An arginine juts from a helix in the middle of this binding site, where a binder can reach it from either side. The target is a helicase associated domain-containing protein from Prevotellaceae, possibly just one domain of it, and its partner here is an 81-residue minibinder. Every structure and every effect on binding below comes from a computer prediction, not a laboratory test.

The target: MTQSERWQMQYGQVMAFIATNHRRPSKYYAEERLLWHWLRRNIKLMSKGELPIERKEKFEALIALDEKYRRVNQFK

The starting binder: GLSRAEADAIIDREEDEQVDALEEQAGDEDEDLLLDFLREISAVYEAAKADFDANGDFGLGLREMRRLKRRYLAELRRRRQ

Here is the predicted structure of the unmutated complex.
């Protein structure tokens, strides 16, 4: 599996999680911890300007979905 | 003695620090090694919380997290050689 293929697979896992659960993965659930770490790592890379350009648009879409649900959840 | 919330915060912060330290040295080519590390340190994290619940003590868990990070850093350095 190439590095790009691995990233795309992990991206799909986290996107599916957020779309299904309407929240980001949590480090407080064992089955979610790897997804949480992946998300945290990519946020750090993006904030440092080190996220590869071919990943940027997709990752920004993931962040937008996460932010959308965070705003909705604050009223529940 | 520490409350559960205080112990959880210390254990969480220690894990975050060790993960950050390894991630600063890892690149895309190291994702396999990073995943192995994350699995191992997560097990130590859970054991540390269990030790606190049973014994009021998580010192072994904190030391084990640091030992794992040092072991994985050494492996990263070997890959660079």
């Amino acid at each position: 599996m190439t590095q790009s293929e691995r990233w795309q697979m992990q991206y799909g896992q986290v996107m599916a999680f957020i779309a299904t659960n309407h929240r980001r993965p949590s480090k407080y659930y064992a089955e979610e911890r790897l997804l949480w770490h992946w998300l945290r790592r990519n946020i750090k890379l993006m904030s440092k300007g080190e996220l590869p350009i071919e990943r940027k648009e997709k990752f920004e879409a993931l962040i937008a979905l996460d932010e959308k649900y965070r705003r909705v959840n604050q009223f529940k | 003695g520490l409350s559960r919330a205080e112990a959880d915060a210390i254990i969480d912060r220690e894990e975050d620090e060790q993960v950050d330290a390894l991630e600063e040295q890892a690149g895309d080519e190291d994702e396999d090694l990073l995943l192995d590390f994350l699995r191992e340190i997560s097990a130590v994290y859970e054991a540390a919380k269990a030790d606190f619940d049973a014994n009021g003590d998580f010192g072994l868990g904190l030391r084990e997290m640091r030992r794992l990070k040092r072991r994985y850093l050494a492996e990263l350095r070997r890959r660079r050689q």

That arginine is the target's Arg41, one of many positive charges on this face, including Lys27, Arg33, Arg40, Lys44, Lys48 and Arg55. The binder meets them with two helices and the loop between. Each candidate carries mutations, always in the binder, and is compared with the parent, the best design so far.

Is the Asp16→Met/Asp32→Leu variant a stronger binder? Yes, it is predicted to be stronger, and it becomes the parent. In the first helix, Met16 gives up a salt bridge to the target's Lys27 and lies against Trp36 and Arg40, while the binder's Asp12 picks up Lys27. In the second helix, Leu32 rests on the target's Arg6, which aspartate only grazed. Added nonpolar contact may help, though neither mutation can claim the credit alone.

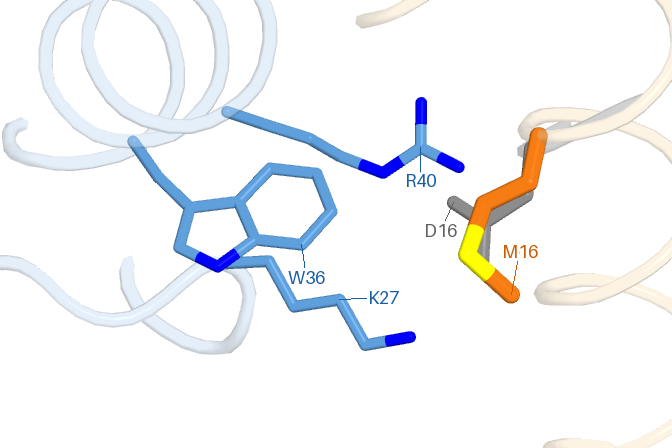
Asp16→Met beside Lys27, Trp36 and Arg40, with the old side chain gray, the new one orange and target residues blue. Here and below, any dashes link polar atoms that lie close in one sampled model; the description keeps to bonds found in a majority of the models.

Would Asp12→Glu/Val19→Ile make the binder hold the target any differently? Yes, far more weakly, in the model. Glu12 still pairs with the target's Lys27 but loses the hydrogen bond to Tyr28. Val19 nestled against the target's His37, whereas Ile19 only brushes it. Both side chains grow, and this stretch of the first helix may lack room.

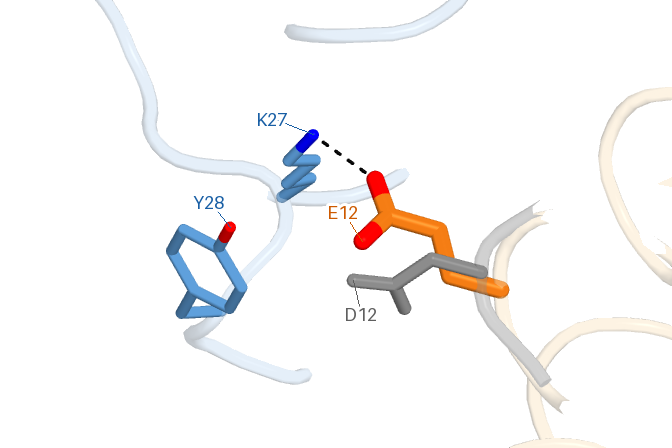
Asp12→Glu with the target's Lys27 and Tyr28.

Should we expect Leu32→Ile to leave binding intact, or change it? The prediction is a change for the worse. Isoleucine keeps the contact with the target's Arg6 and adds Gln3, but the binder's Asp12 and Ser42 lose hydrogen bonds to Tyr28 and Arg33. Branching closer to the backbone may shift how the whole binder sits.

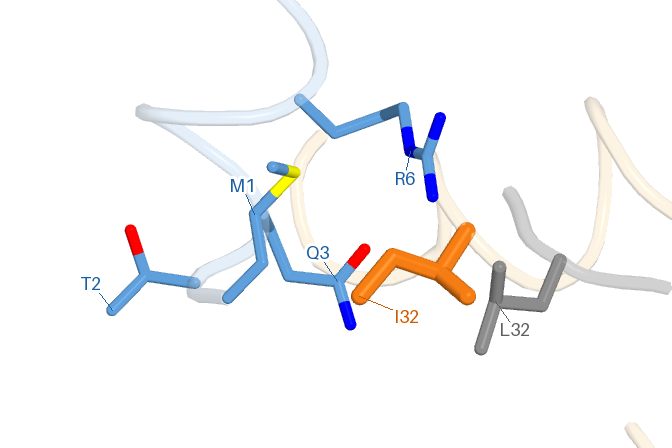
Leu32→Ile near the target's Gln3 and Arg6.

What's Glu23→Gln/Leu32→Gln likely to do to binding? Likely diminish it. Gln23, in the first helix, still lies along the target's Arg41, but without a charge it cannot form the salt bridge to Lys44. Gln32 gains a hydrogen bond to the target's Arg6, apparently too little to compensate.

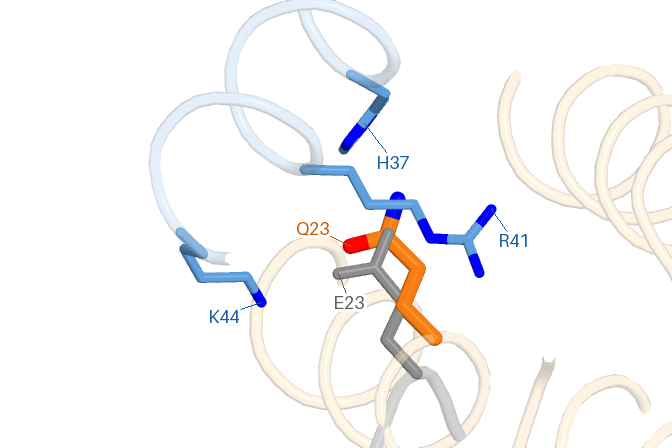
Glu23→Gln with the target's His37, Arg41 and Lys44.

Is Asp20→Gly a stronger binder? No, it is predicted to be weaker. Asp20 bridges the target's Arg40 and Lys44, and glycine holds neither. The binder's Glu23 moves over to Arg40, abandoning Arg41 and Lys44. Losing the acid probably hurts, and glycine may also loosen the helix.

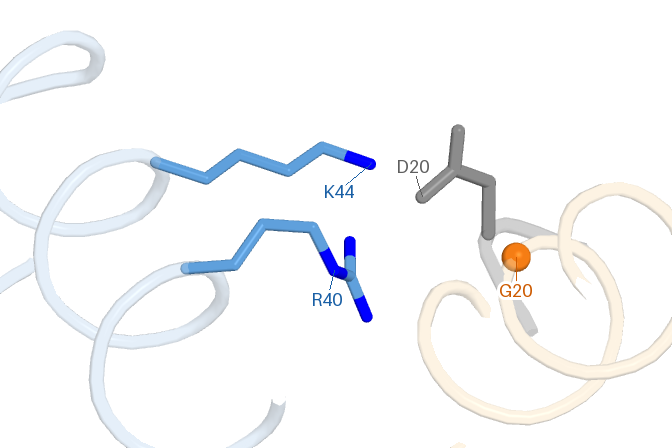
Asp20→Gly opposite the target's Arg40 and Lys44.

Would Asp20→Lys/Leu38→Ile alter the binder's grip? Yes, the computed grip is far weaker. Ile38, in the second helix, keeps its contact with the target's His37 and adds the target's Leu34. Lys20 is the likelier culprit, since it puts a positive charge where an acid paired with the target's Arg40 and Lys44.

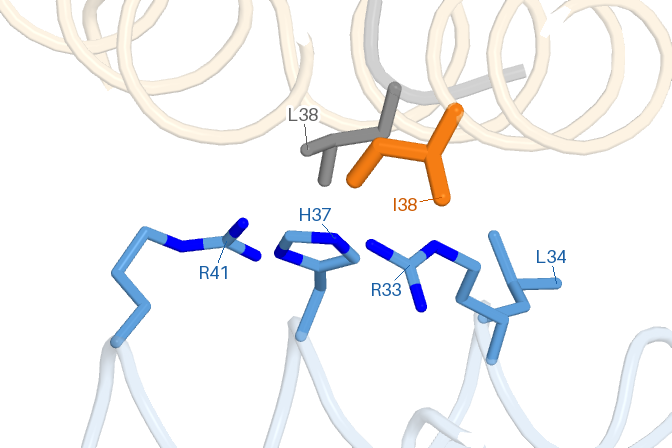
Leu38→Ile among the target's Arg33, Leu34, His37 and Arg41.

Should Glu23→Asp/Glu24→Arg preserve binding, or change it? Expect a large change for the worse. The shorter Asp23 pairs with the target's Arg41 but no longer reaches Lys44. Arg24 forfeits the salt bridge to the target's Lys48 and finds no lasting partner, as one might expect of a positive side chain facing a positive surface.

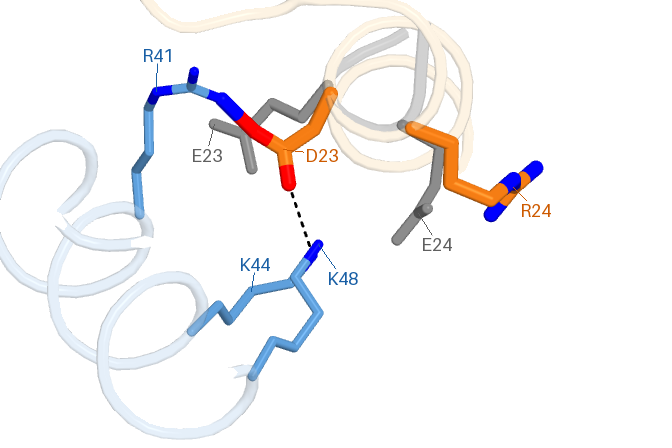
Glu23→Asp/Glu24→Arg facing the target's Arg41, Lys44 and Lys48.

What's Asp20→Glu/Arg39→Val likely to do? Likely weaken binding. Val39, in the second helix, touches the target's Leu34 just as arginine did. Glu20 keeps its charge yet slips off the target's Arg40 and Lys44 in this candidate, suggesting that charge alone does not secure the pairing.

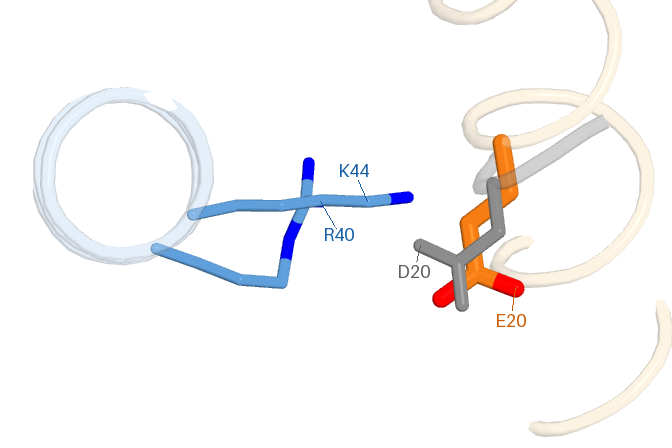
Asp20→Glu with the target's Arg40 and Lys44.

Is the Tyr45→Asp variant a stronger binder? No, the model makes it weaker. The tyrosine ring, in the second helix, lay against the target's Arg33. Aspartate forms a salt bridge there instead, but the binder's Ser42 loses its hydrogen bond to Arg33, and the binder's Lys49 ends up near that like charge. A broad ring seems to suit this spot better than a small acid.

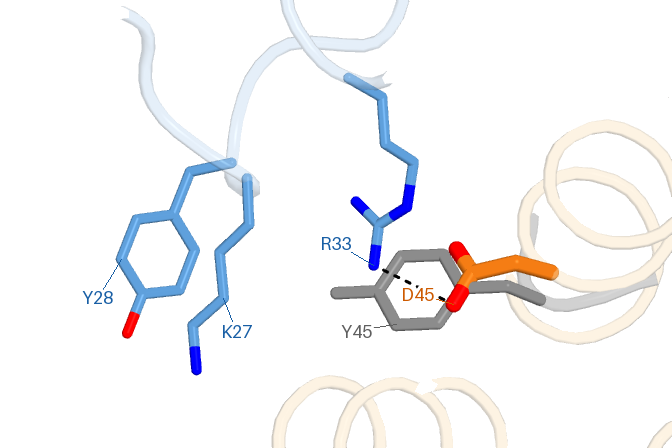
Tyr45→Asp near the target's Lys27, Tyr28 and Arg33.

Would Asp20→Glu/Glu23→Ser bind any differently from the parent? Yes, more weakly, by prediction. This time Glu20 does bridge the target's Arg40 and Lys44. Ser23 hydrogen-bonds to the target's Arg41 but gives up glutamate's salt bridge to Lys44, which may be part of the cost.

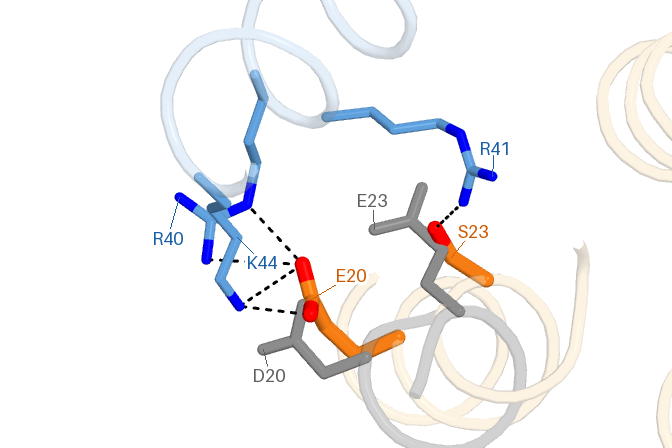
Asp20→Glu/Glu23→Ser with the target's Arg40, Arg41 and Lys44.

Should we expect Met16→Asp/Tyr45→Trp to leave binding intact, or change it? Predicted binding stays about the same, and the parent is kept. Asp16 leaves the target's Trp36 and regains Lys27, while Trp45 covers the target's Arg33 and also reaches Tyr28. Either both mutations are tolerated or one offsets the other.

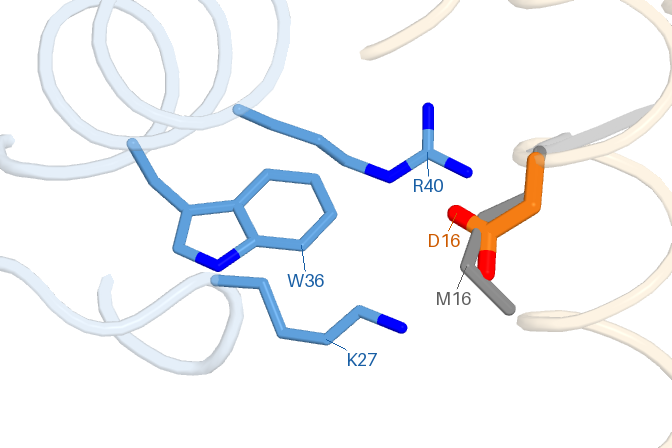
Met16→Asp with the target's Lys27, Trp36 and Arg40.

What's Arg39→Met likely to do to binding? Likely reduce it. Both side chains lean on the target's Leu34, so the local contact doesn't explain the drop. Elsewhere, the binder's Asp12 and Ser42 lose their hydrogen bonds to Tyr28 and Arg33, hinting at a shifted fit.

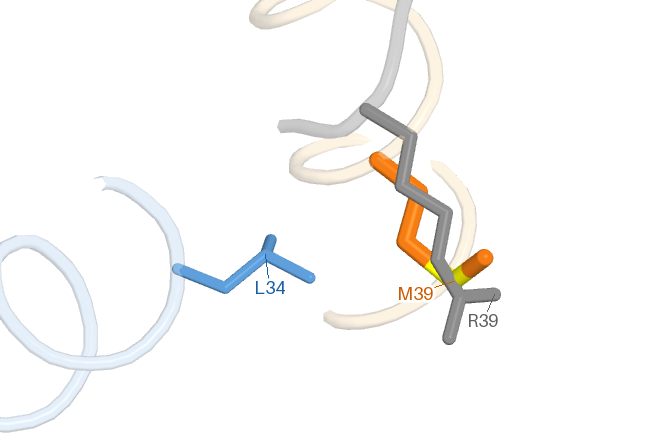
Arg39→Met against the target's Leu34.

Is Glu24→Tyr a stronger binder? No, it is modelled as weaker. The salt bridge to the target's Lys48 disappears, and the ring finds nothing to settle against. With arginine also making no steady contact here, this position appears to need an acid.

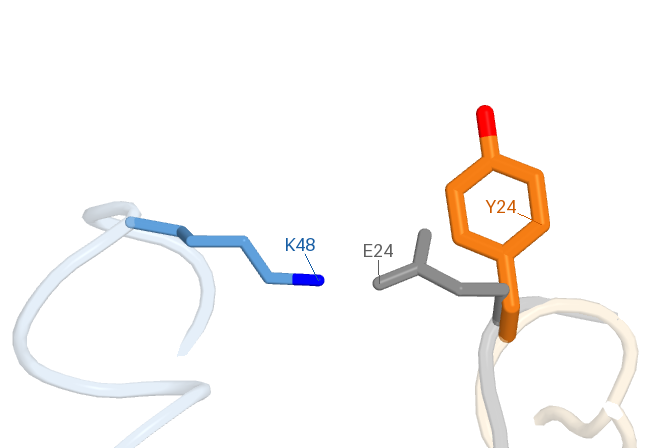
Glu24→Tyr opposite the target's Lys48.

Would Glu46→Asp make the binder hold on any differently? Yes, more strongly in the prediction, and this candidate is the new parent. Glu46, in the second helix, only skimmed the target's Ala30. Asp46 forms a salt bridge with Arg33, which the binder's Glu15 releases. The shorter side chain seems to place the same charge more usefully, with Tyr45's ring still alongside.

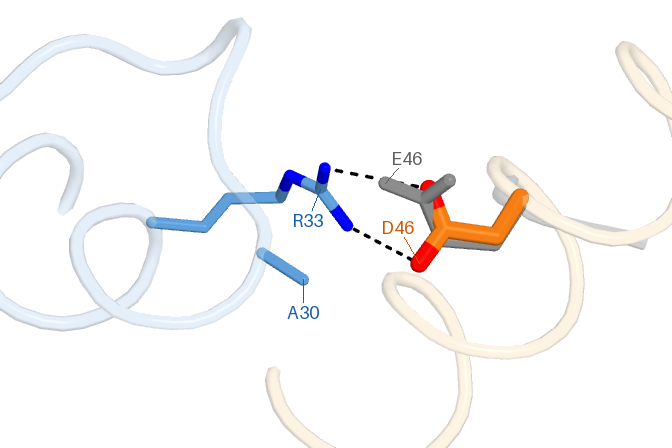
Glu46→Asp with the target's Ala30 and Arg33.

Should Leu35→Gln leave binding as it is, or change it? It is expected to leave it essentially intact, so the parent stays. The binder's Leu35 has no steady contact in this parent, and glutamine merely grazes the target's Gln10 and Leu34. The position probably contributes little either way.

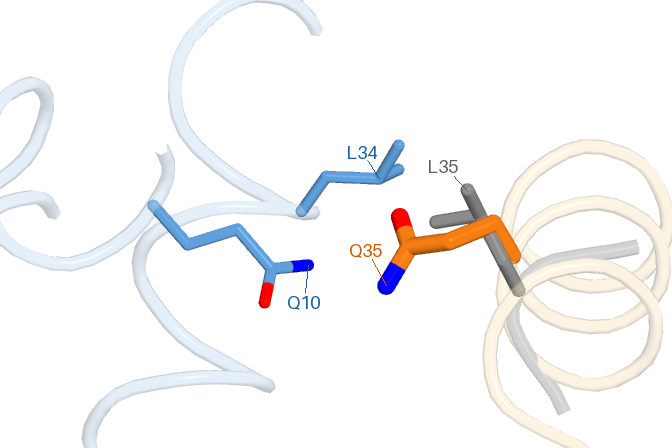
Leu35→Gln near the target's Gln10 and Leu34.

What's Glu23→Gln/Arg39→Trp likely to do? Likely diminish binding sharply. Gln23 again loses the target's Lys44, and bulky Trp39 hardly meets the target's Leu34. The binder's own Leu34 also comes away from Arg41, so the damage may extend to the centre of the site.

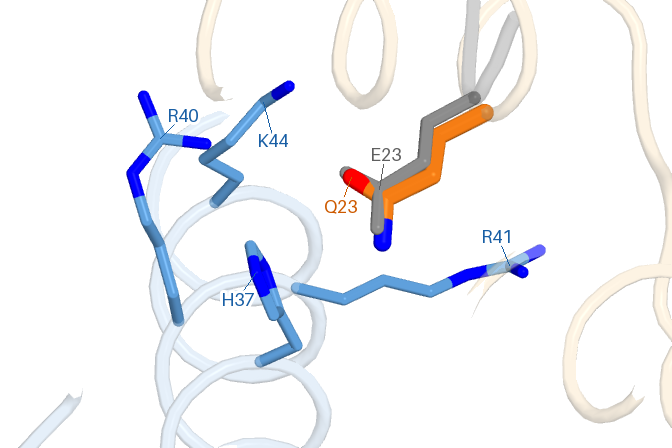
Glu23→Gln among the target's His37, Arg40, Arg41 and Lys44.

Is the Leu32→Glu/Leu34→Asp variant a stronger binder? No, it is predicted to be much weaker. Glu32 keeps only a glancing contact with the target's Arg6. Asp34 trades leucine's nonpolar contact with the target's Arg41 for a salt bridge, and the binder's Glu24 loses Lys48. Arginine has a long hydrocarbon stem, and covering it may matter more here than adding charge.

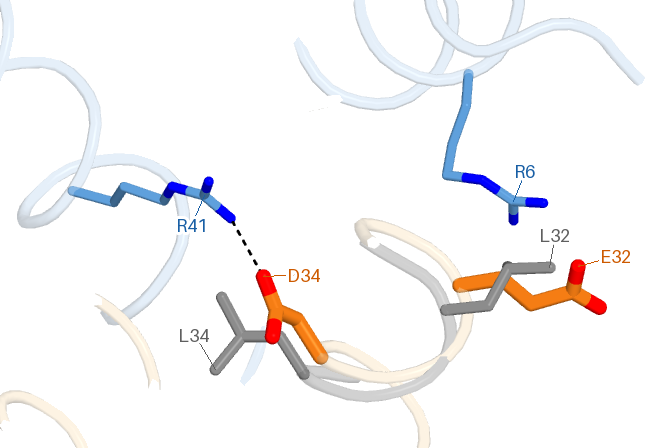
Leu32→Glu/Leu34→Asp with the target's Arg6 and Arg41.

Would Met16→Lys/Asp20→Gln change how well the binder holds? Yes, the computed hold is far weaker. Lys16 leaves the target's Trp36, Gln20 leaves Arg40 and Lys44, and neither finds another steady partner. The binder's Glu23 and Glu24 lose Lys44 and Lys48 too. Making this helix more positive plausibly unsettles its whole row of salt bridges.

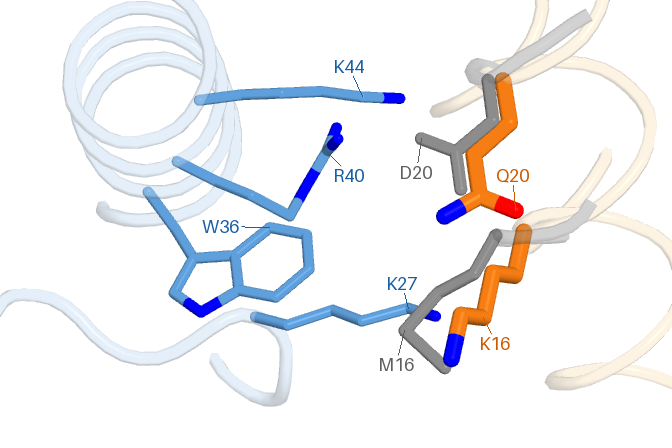
Met16→Lys/Asp20→Gln facing the target's Lys27, Trp36, Arg40 and Lys44.

Should we expect Asp28→Glu/Leu32→Asp to leave binding intact, or change it? The prediction is a change for the better, and the candidate replaces the parent. In the loop, the longer Glu28 keeps the salt bridge to the target's Arg55 and now lies against it and Pro52, despite approaching the like-charged Glu54. Asp32 leaves the target's Arg6 to hydrogen-bond with Gln3, while the binder's Glu31 switches from Arg6 to Arg41. The loop region seems to find a better seat, though the two mutations' shares can't be separated.

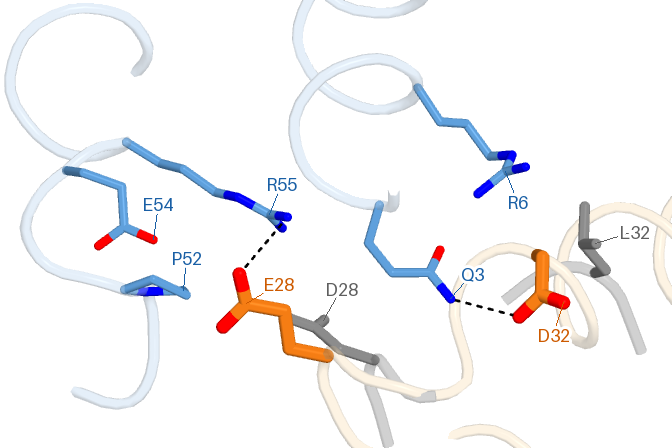
Asp28→Glu/Leu32→Asp with the target's Gln3, Arg6, Pro52, Glu54 and Arg55.

That candidate is the best overall, predicted to bind far better than the start, with a confidently modelled interface. Position 32 has returned to aspartate, so the net change is Asp16→Met/Asp28→Glu/Glu46→Asp.

The final binder: GLSRAEADAIIDREEMEQVDALEEQAGEEDEDLLLDFLREISAVYDAAKADFDANGDFGLGLREMRRLKRRYLAELRRRRQ

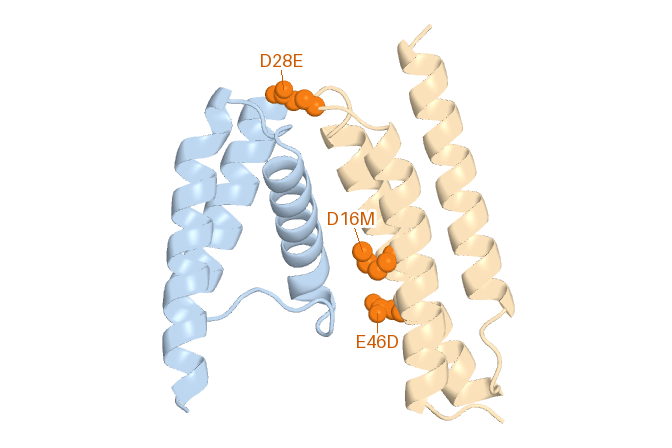
The final complex, with the target pale blue, the binder pale orange and side chains that differ from the start as orange spheres.

So what does this target want? The predictions favor well-placed acids: the binder's Asp20 for the target's Arg40 and Lys44, Glu23 for Arg41 and Lys44, Glu24 for Lys48, and Asp46 for Arg33. Around the loop, they favor Glu28 against Arg55, together with Asp32 at Gln3 and Glu31 between Arg41 and Arg55.

Among those charges, the favored design keeps nonpolar contacts: the binder's Val19 and Leu38 on the target's His37, its Leu34 on Arg41, and an aromatic ring at 45 over Arg33. The binder's Met16 fits against Trp36, though it may not be essential, and its Arg39 is best left alone even though the contacts don't say why.

The predictions argue against positive or neutral replacements for the first helix's acids at 20, 23 and 24, and against swapping the ring at 45, or probably the leucine at 34, for an acid. Even on so positive a surface, a new salt bridge may not repay the packing it replaces.